The target is a pyridoxamine 5'-phosphate oxidase family protein from Labedella, possibly one domain of it.

Target sequence: MSIDRVAATTAPTSPIGAPAAAMGRHRTGRAELFLTWIDPIITGSLVTPSGLALGNAGRRTARSVVVDVPNGPQIAVDRLRRNGRIVVASLQEPGSVAAVVAVGTVFVDWTDHHGQNRSAWLRVPPLPSRFRANA

Starting minibinder: MYEEFERRYRLIVLNPEFEKAKAELRRLSLELIAEGYEVDVEAEVDPSSKFGTIDIVIKKKAR

Computed backbone of the complex, before any changes:
């Protein structure tokens, strides 16, 4: 069964020495990355397209952010600051949103403010009805 | 939503093997997602340390 294969695949022989349970990360603040659907943002003449965006709700900047959509484009940015957004699938790009919805998961790697490499696999939230091609 | 299934794993992986472990987990996670599971992964490794951790939560679909 695939769940048993996860345990077998990811349980290599490791020395004892688990990191402290998340406490240090939470005490000093951190980047907290999430996916959300955004509406177009217009600032003067600049238009940010609607689509799926990666945001940072945490108190720290995520650096060297790489977003990987299986069978889709890889997106890299130097920083994702608090309250920042990166469009990872634009409604202006035909097929882009359909690809991320079909996979249902986005893989994100970044470097935190302590220099540690972080990864998270983020579920794509349900596509809002306002973004459906037909209704 | 009527069958509550949840498995949690915490794996300690040596730094040189970390990217390979992540790659295998990505592949297996996509298979699980296709079978209706929810898979959440958070990984952390200090480049100067010997190991990193991968935290995995697998749940059965709720509805």
């Amino acid at each position: 069964m695939s769940i048993d294969r996860v345990a077998a695949t990811t349980a290599p022989t490791s020395p004892i020495g688990a990191p402290a349970a998340a406490m240090g990360r939470h005490r000093t603040g951190r980047a907290e990355l999430f996916l959300t659907w955004i509406d177009p943002i217009i600032t003067g003449s600049l238009v940010t397209p609607s689509g799926l965006a990666l945001g940072n709700a945490g108190r720290r900047t995520a650096r060297s952010v790489v977003v990987d959509v299986p069978n889709g484009p890889q997106i890299a940015v130097d920083r994702l600051r608090r309250n920042g957004r990166i469009v990872v699938a634009s409604l202006q790009e035909p097929g882009s949103v359909a690809a991320v919805v079909a996979v249902g998961t986005v893989f994100v790697d970044w470097t935190d403010h302590h220099g540690q490499n972080r990864s998270a696999w983020l579920r794509v939230p349900p596509l809002p009805s306002r973004f459906r091609a037909n209704a | 939503m009527y069958e509550e299934f949840e498995r949690r794993y915490r794996l300690i992986v040596l730094n040189p093997e970390f990217e390979k472990a992540k790659a295998e987990l990505r592949r297996l996670s996509l298979e699980l997602i296709a079978e209706g599971y929810e898979v959440d992964v958070e990984a952390e490794v200090d480049p100067s340390s010997k190991f990193g951790t991968i935290d995995i939560v697998i749940k059965k679909k709720a509805r």

All structures and outcomes here are computer predictions, with no laboratory measurement behind them.

## Mutant 1

Q: Does methionine in place of the binder's Leu25 leave predicted binding better or worse than in the reference, the best design so far (here the starting one)?

A: Worse, and the complex can no longer be modelled with confidence. Leu25, in the binder's helix, packs against the target's Thr10 and Trp121. Methionine is also hydrophobic, but longer and more flexible, so shape may matter here.

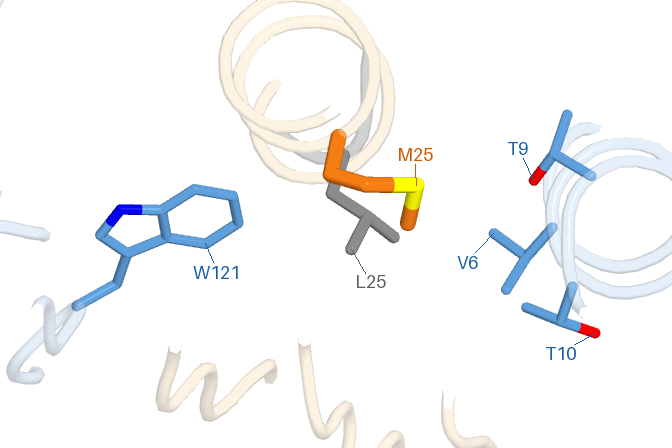
Methionine in place of Leu25 near the target's Thr10 and Trp121, with the old side chain gray, the new one orange and target residues blue. The close-ups each come from a single predicted structure, whose polar contacts are dashed; only those that persist from model to model count as bonds in the text.

## Mutant 2

Q: With tyrosine in place of each of the binder's Arg26, Glu38 and Ala43, is predicted binding worse than in the reference?

A: Yes, it is worse, and the binder's placement becomes uncertain. In the reference, Arg26 and Glu38 form salt bridges with the target's Asp68 and Arg123, respectively, while Ala43 makes a backbone hydrogen bond with its Ser119. Tyrosine can form neither bridge, though no single substitution can be blamed.

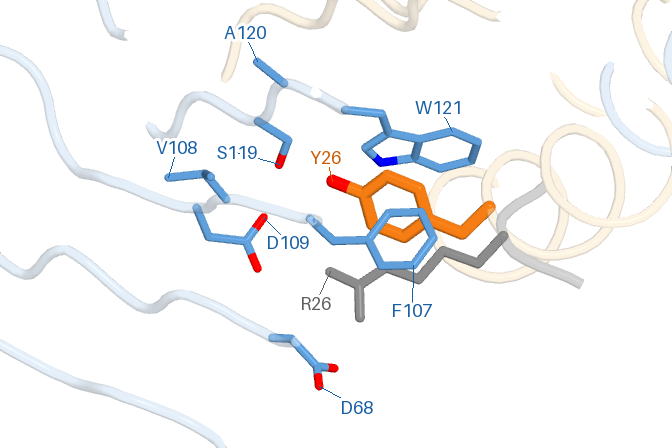
Tyrosine in place of Arg26, laid onto the reference pose near the target's Asp68, Phe107 and Trp121.

## Mutant 3

Q: Predict the consequence for target engagement of alanine in place of the binder's Arg26, methionine in place of Asp40 and arginine in place of Ala43.

A: Probably weaker engagement, with no reliable pose. Alanine lacks the charge that Arg26 offers the target's Asp68 and the length to pack on its Phe107 and Trp121. Asp40 only grazes the target at this stage, but its replacement, or the added bulk at 43, may also contribute.

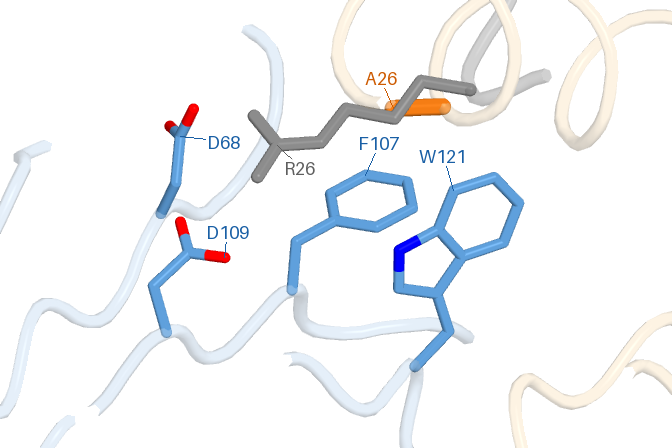
Alanine in place of Arg26, laid onto the reference pose near the target's Asp68, Phe107 and Trp121.

## Mutant 4

Q: Do phenylalanine in place of the binder's Leu30 and isoleucine in place of Glu38 weaken or strengthen predicted binding?

A: They weaken it, and the model settles on no convincing arrangement. Leu30 rests on the target's Phe107, where a ring may be too bulky. Isoleucine cannot keep the salt bridge from Glu38 to the target's Arg123. Either could explain the loss.

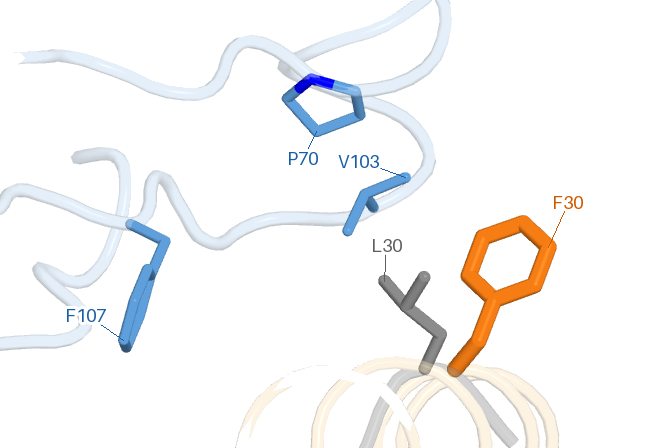
Phenylalanine in place of Leu30, with the target's Pro70, Val103 and Phe107.

## Mutant 5

Q: In short, what is the expected effect of arginine in place of the binder's Lys22 and isoleucine in place of Leu30?

A: They are expected to diminish binding, and the pose is in doubt. Lys22 forms a salt bridge with the target's Asp109 and a hydrogen bond with its Ser119, while Leu30 touches its Phe107. Both substitutions preserve the general chemistry, which suggests that at least one site is sensitive to shape.

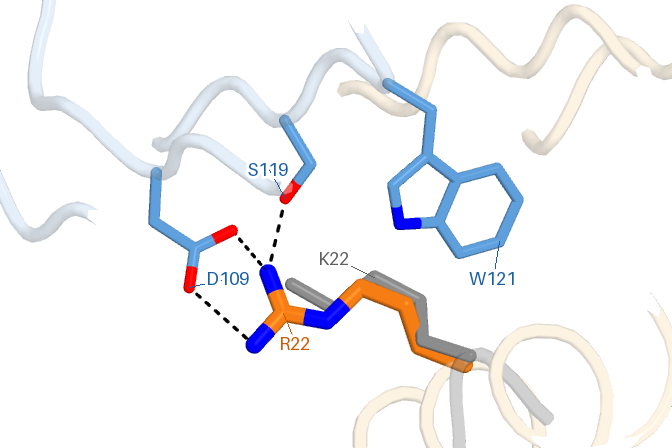
Arginine in place of Lys22, with the target's Asp109, Ser119 and Trp121.

## Mutant 6

Q: Does tyrosine in place of the binder's Arg26, on its own, leave predicted binding better or worse than in the reference?

A: Worse, again without a dependable pose. A ring could in principle pack on the target's Phe107 and Trp121, but it cannot replace the salt bridge to its Asp68. Position 26 appears to need a positive charge on a flexible chain.

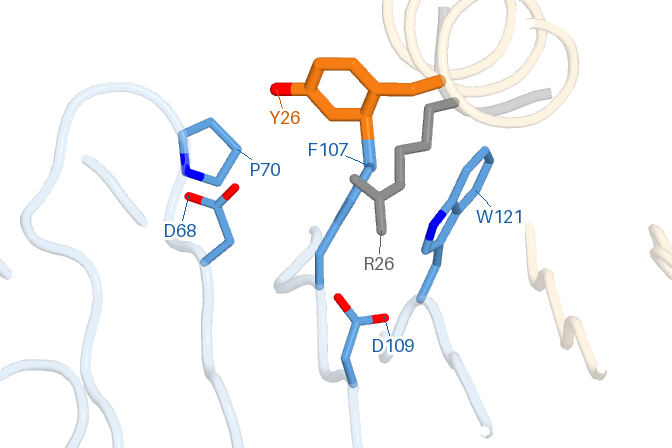
Tyrosine in place of Arg26, with the target's Asp68, Phe107 and Trp121.

## Mutant 7

Q: With glutamine in place of the binder's Val45 and histidine in place of Lys61, is predicted binding worse than in the reference?

A: No, it is far better, and this mutant becomes the reference. Val45, in the binder's second strand, packs on the target's Asn117 and pairs with its backbone. Glutamine keeps the pairing and adds a hydrogen bond, a plausible benefit of setting one amide beside another. Position 61 makes no steady contact either way, although its share is untested. The pose shifts, and the binder's Phe5, Tyr9 and Leu11 lose their packing on the target's Ile3, Ala7 and Thr10.

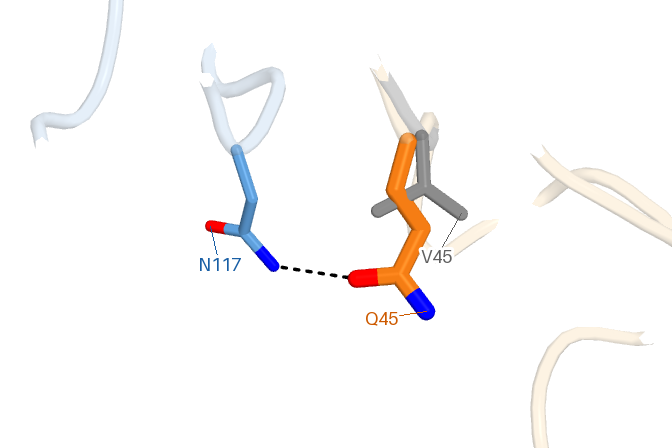
Glutamine in place of Val45 beside the target's Asn117, with the old binder laid onto the new pose.

## Mutant 8

Q: Predict the consequence for target engagement of lysine in place of the binder's Arg26.

A: Probably stronger engagement, so lysine is carried forward. Like arginine, it bridges to the target's Asp68 and packs on its Phe107 and Trp121. The pose shifts and the slimmer side chain may fit more easily, but the contacts alone do not explain the gain.

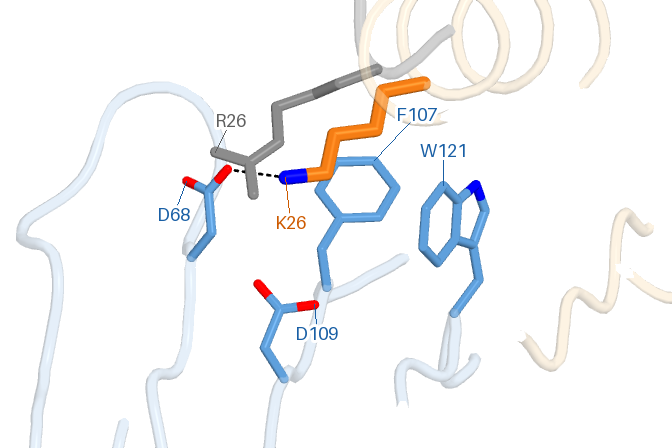
Lysine in place of Arg26, with the target's Asp68, Phe107 and Trp121.

## Mutant 9

Q: Does arginine in place of the binder's Lys59 weaken or strengthen predicted binding?

A: Neither; it holds about steady, and the reference stays. Lys59, in the third strand, has no lasting target contact. In a shifted pose, arginine comes near the like charge of the target's Arg123, at no evident cost.

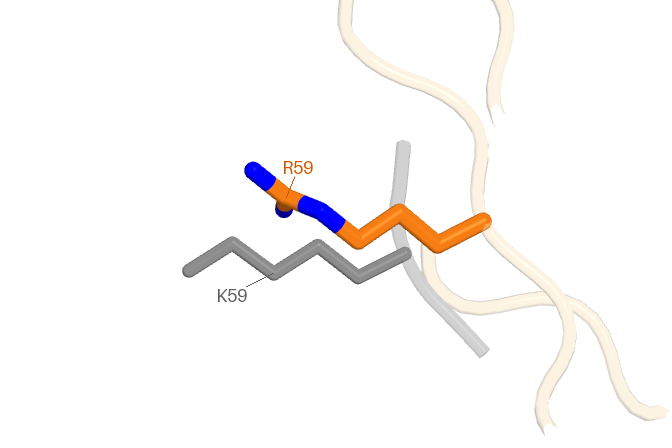
Arginine in place of Lys59, with no target residue close enough to draw.

## Mutant 10

Q: Briefly, what is the expected effect of glutamate in place of the binder's Asp40?

A: It is expected to diminish binding greatly. In the current reference, Asp40 forms a salt bridge with the target's Arg123. Glutamate has the same charge, yet the pose moves and it makes no steady contact. One extra methylene seems enough to misplace the carboxylate.

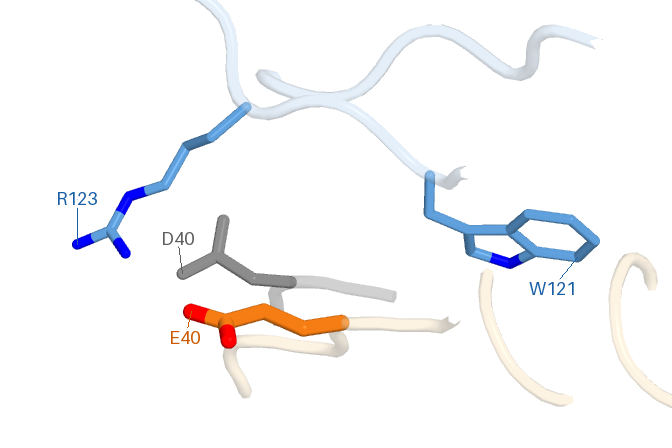
Glutamate in place of Asp40, with the target's Trp121 and Arg123.

## Mutant 11

Q: Do valine in place of the binder's Ile12, tyrosine in place of Leu25 and valine in place of Leu30 leave predicted binding better or worse?

A: Far worse. The binder shifts, and position 25 trades packing on the target's Trp121 for packing on its Val6. Val30 still reaches the target's Phe107, and Val12 merely brushes its Thr13. A preference for leucine at 25 would fit mutant 1 too, but is not isolated here.

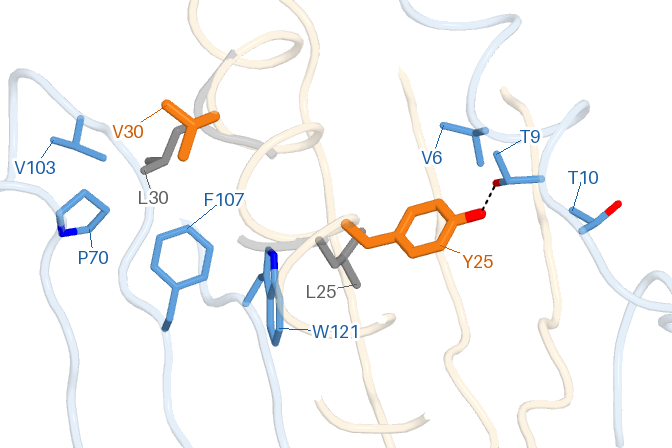
Tyrosine in place of Leu25 and valine in place of Leu30, with the target's Val6, Phe107 and Trp121.

## Mutant 12

Q: With arginine in place of the binder's Leu32, isoleucine in place of Val39 and glutamine in place of Ala43, is predicted binding worse?

A: Yes, far worse, and no trustworthy complex emerges. In the reference, Leu32 has no steady target contact, Val39 only skims the target's Trp121, and Ala43 pairs with the backbone of its Ser119. Larger residues at 43 may hinder that pairing, as in mutants 2 and 3, though they always come with other substitutions.

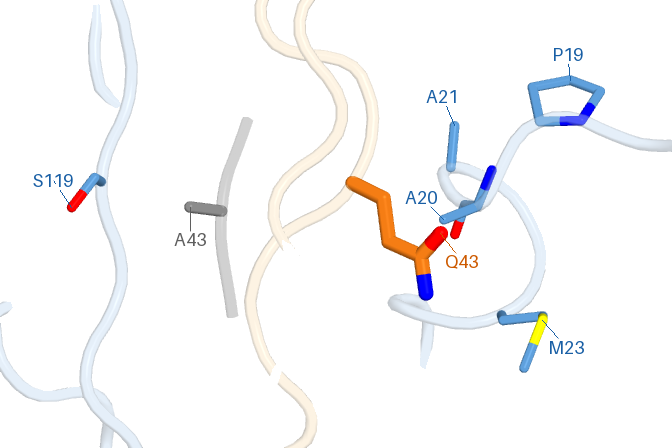
Glutamine in place of Ala43, laid onto the reference pose near the target's Pro19, Met23 and Ser119.

## Mutant 13

Q: Predict the consequence for target engagement of glutamate in place of the binder's Arg7 and alanine in place of Ser49.

A: Probably stronger engagement, and both join the reference. The pose shifts, but neither position 7, in the first strand, nor 49, in a loop, touches the target steadily before or after. The contacts leave this gain unexplained.

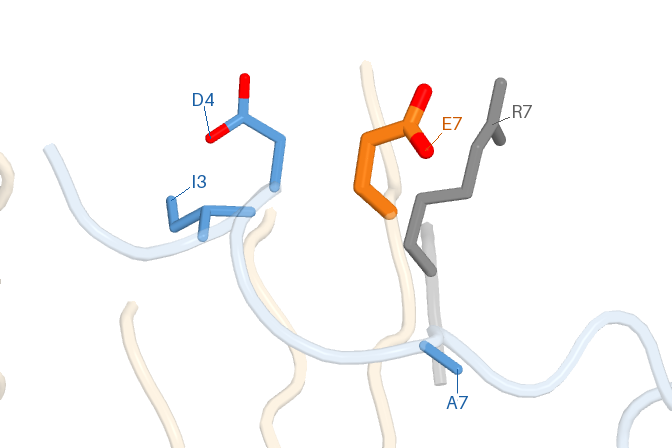
Glutamate in place of Arg7, with the target's Ile3, Asp4 and Ala7.

## Mutant 14

Q: Do phenylalanine in place of the binder's Tyr9, arginine in place of Lys26 and tyrosine in place of Glu44 weaken or strengthen predicted binding?

A: They weaken it greatly. Position 9 moves from the target's Ile3 to its Val6 and Ala8. Arg26 keeps the target's Asp68 and Phe107 but loses Trp121. Tyr44 packs on the target's Arg118, without the former salt bridge or the contact with its Gln116. The binder's Gln45 also loses its added hydrogen bond. New contacts with the target's Ala8 and Thr10 apparently cannot compensate.

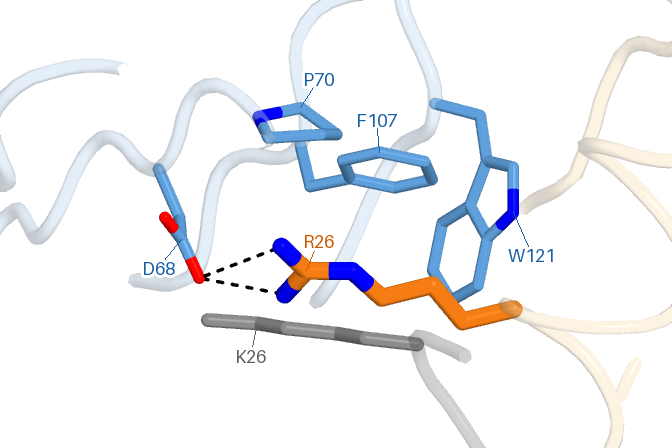
Arginine in place of Lys26, with the target's Asp68, Phe107 and Trp121.

## Mutant 15

Q: What is the expected effect of glutamate in place of the binder's Leu28 and aspartate in place of Val41?

A: They are expected to diminish binding sharply, leaving the pose unresolved. Leu28 packs on the target's Met1 and Ile3. Val41 packs on its Trp121 and pairs with that residue's backbone. Both substitutions put charge into hydrophobic contacts, which is likely costly, and aspartate also suits strands poorly.

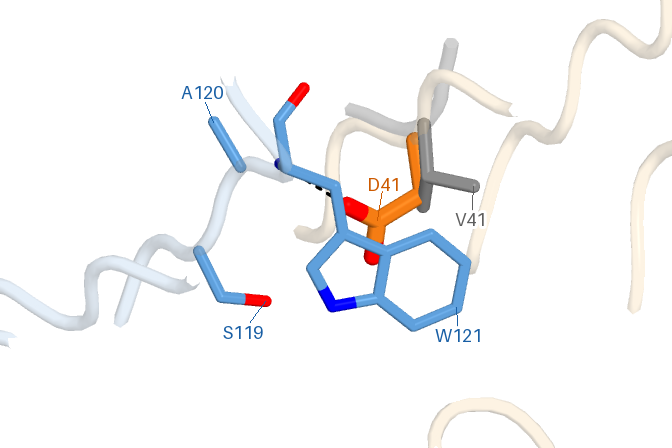
Aspartate in place of Val41, with the target's Ser119, Ala120 and Trp121.

## Mutant 16

Q: Do proline in place of the binder's Leu14, threonine in place of Ser29 and valine in place of Glu44 leave predicted binding better or worse?

A: Better, and all three are kept. In a shifted pose, Thr29 retains serine's packing on the target's Trp121 and adds a hydrogen bond to it. Val44, a good strand former, still packs on the target's Gln116 and Arg118, so the lost salt bridge to Arg118 seems dispensable. Position 14 has no steady contact either way. The credit cannot be divided.

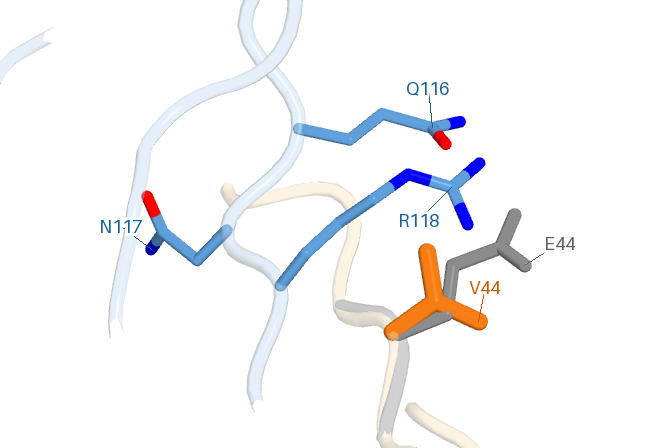
Valine in place of Glu44 near the target's Gln116 and Arg118, with the old binder laid onto the new pose.

## Mutant 17

Q: With leucine in place of the binder's Tyr9, isoleucine in place of Leu30 and tyrosine in place of Ile56, is predicted binding worse?

A: Yes, it is worse. Position 9 loses the target's Ile3, and position 30 keeps its Phe107 but loses Pro70. Tyr56 newly packs on the target's Trp121, yet as the pose shifts, the binder's Thr29 loses its hydrogen bond and Asp40 its salt bridge. These losses may outweigh the new contact.

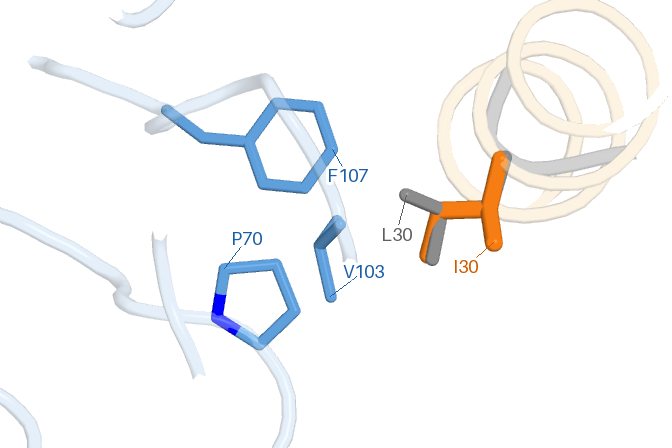
Isoleucine in place of Leu30 near the target's Pro70 and Phe107, with the old binder laid onto the new pose.

## Mutant 18

Q: Predict the consequence for target engagement of phenylalanine in place of the binder's Arg8, leucine in place of Tyr9 and histidine in place of Ile33.

A: Probably much weaker engagement. In an altered pose, Phe8 gains packing on the target's Val6, His33 adds a hydrogen bond to the existing contact with its Thr105, and the binder's Lys22 reaches the target's Trp121. Position 9, however, again loses the target's Ile3. That may matter, but the contacts hardly explain so large a drop.

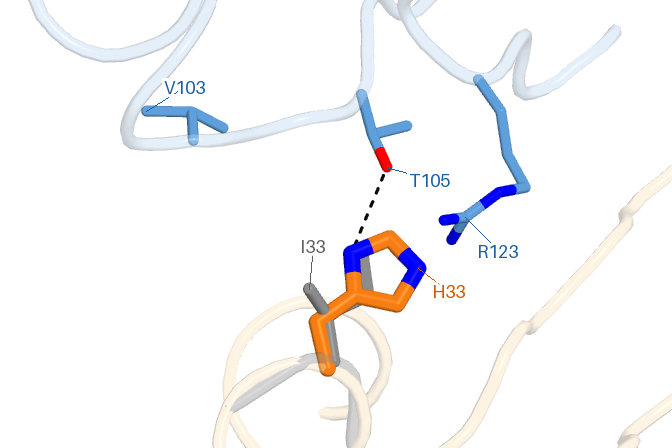
Histidine in place of Ile33 near the target's Val103, Thr105 and Arg123, with the old binder laid onto the new pose.

## The design and its target

Mutant 16 is the best overall, with a confidently modelled interface and far better predicted binding than the start. It carries Glu7, Pro14, Lys26, Thr29, Val44, Gln45, Ala49 and His61.

Final sequence: MYEEFEERYRLIVPNPEFEKAKAELKRLTLELIAEGYEVDVEAVQDPSAKFGTIDIVIKKHAR

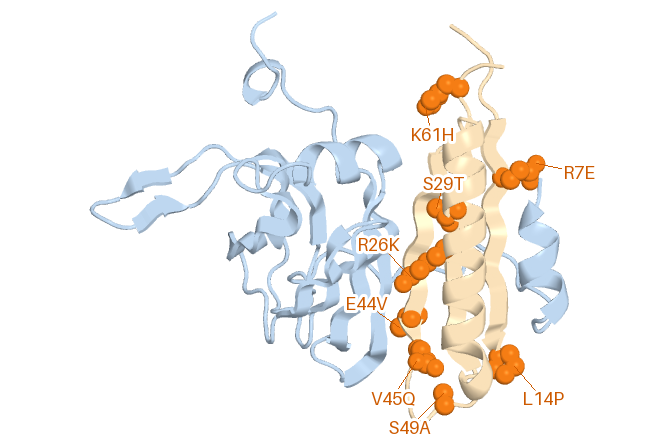
The final complex, with the target pale blue, the binder pale orange and side chains that differ from the start as orange spheres.

The predictions favor a binder strand whose Val41, Ala43 and Gln45 pair with the backbone of the target's Trp121, Ser119 and Asn117. Along it they favor a hydrophobic residue at 41, a small one at 43, valine at 44 and an amide at 45, with Glu38 and the short Asp40 meeting the target's Arg123.

On the binder's helix, they favor lysines at 22 and 26 for the target's Asp109 and Asp68, and Leu25 and Thr29 against its Trp121. The binder's Leu30 and Ile33 cover the target's Phe107 and Thr105, while its Tyr9 and Leu28 meet the target's Ile3.

The clearest things to avoid, each tested alone, are methionine at 25, tyrosine at 26 and glutamate at 40. On evidence from combined substitutions only, the predictions also disfavor charge at 28 and 41, bulk at 43, and replacing Tyr9, Leu30 or Glu38.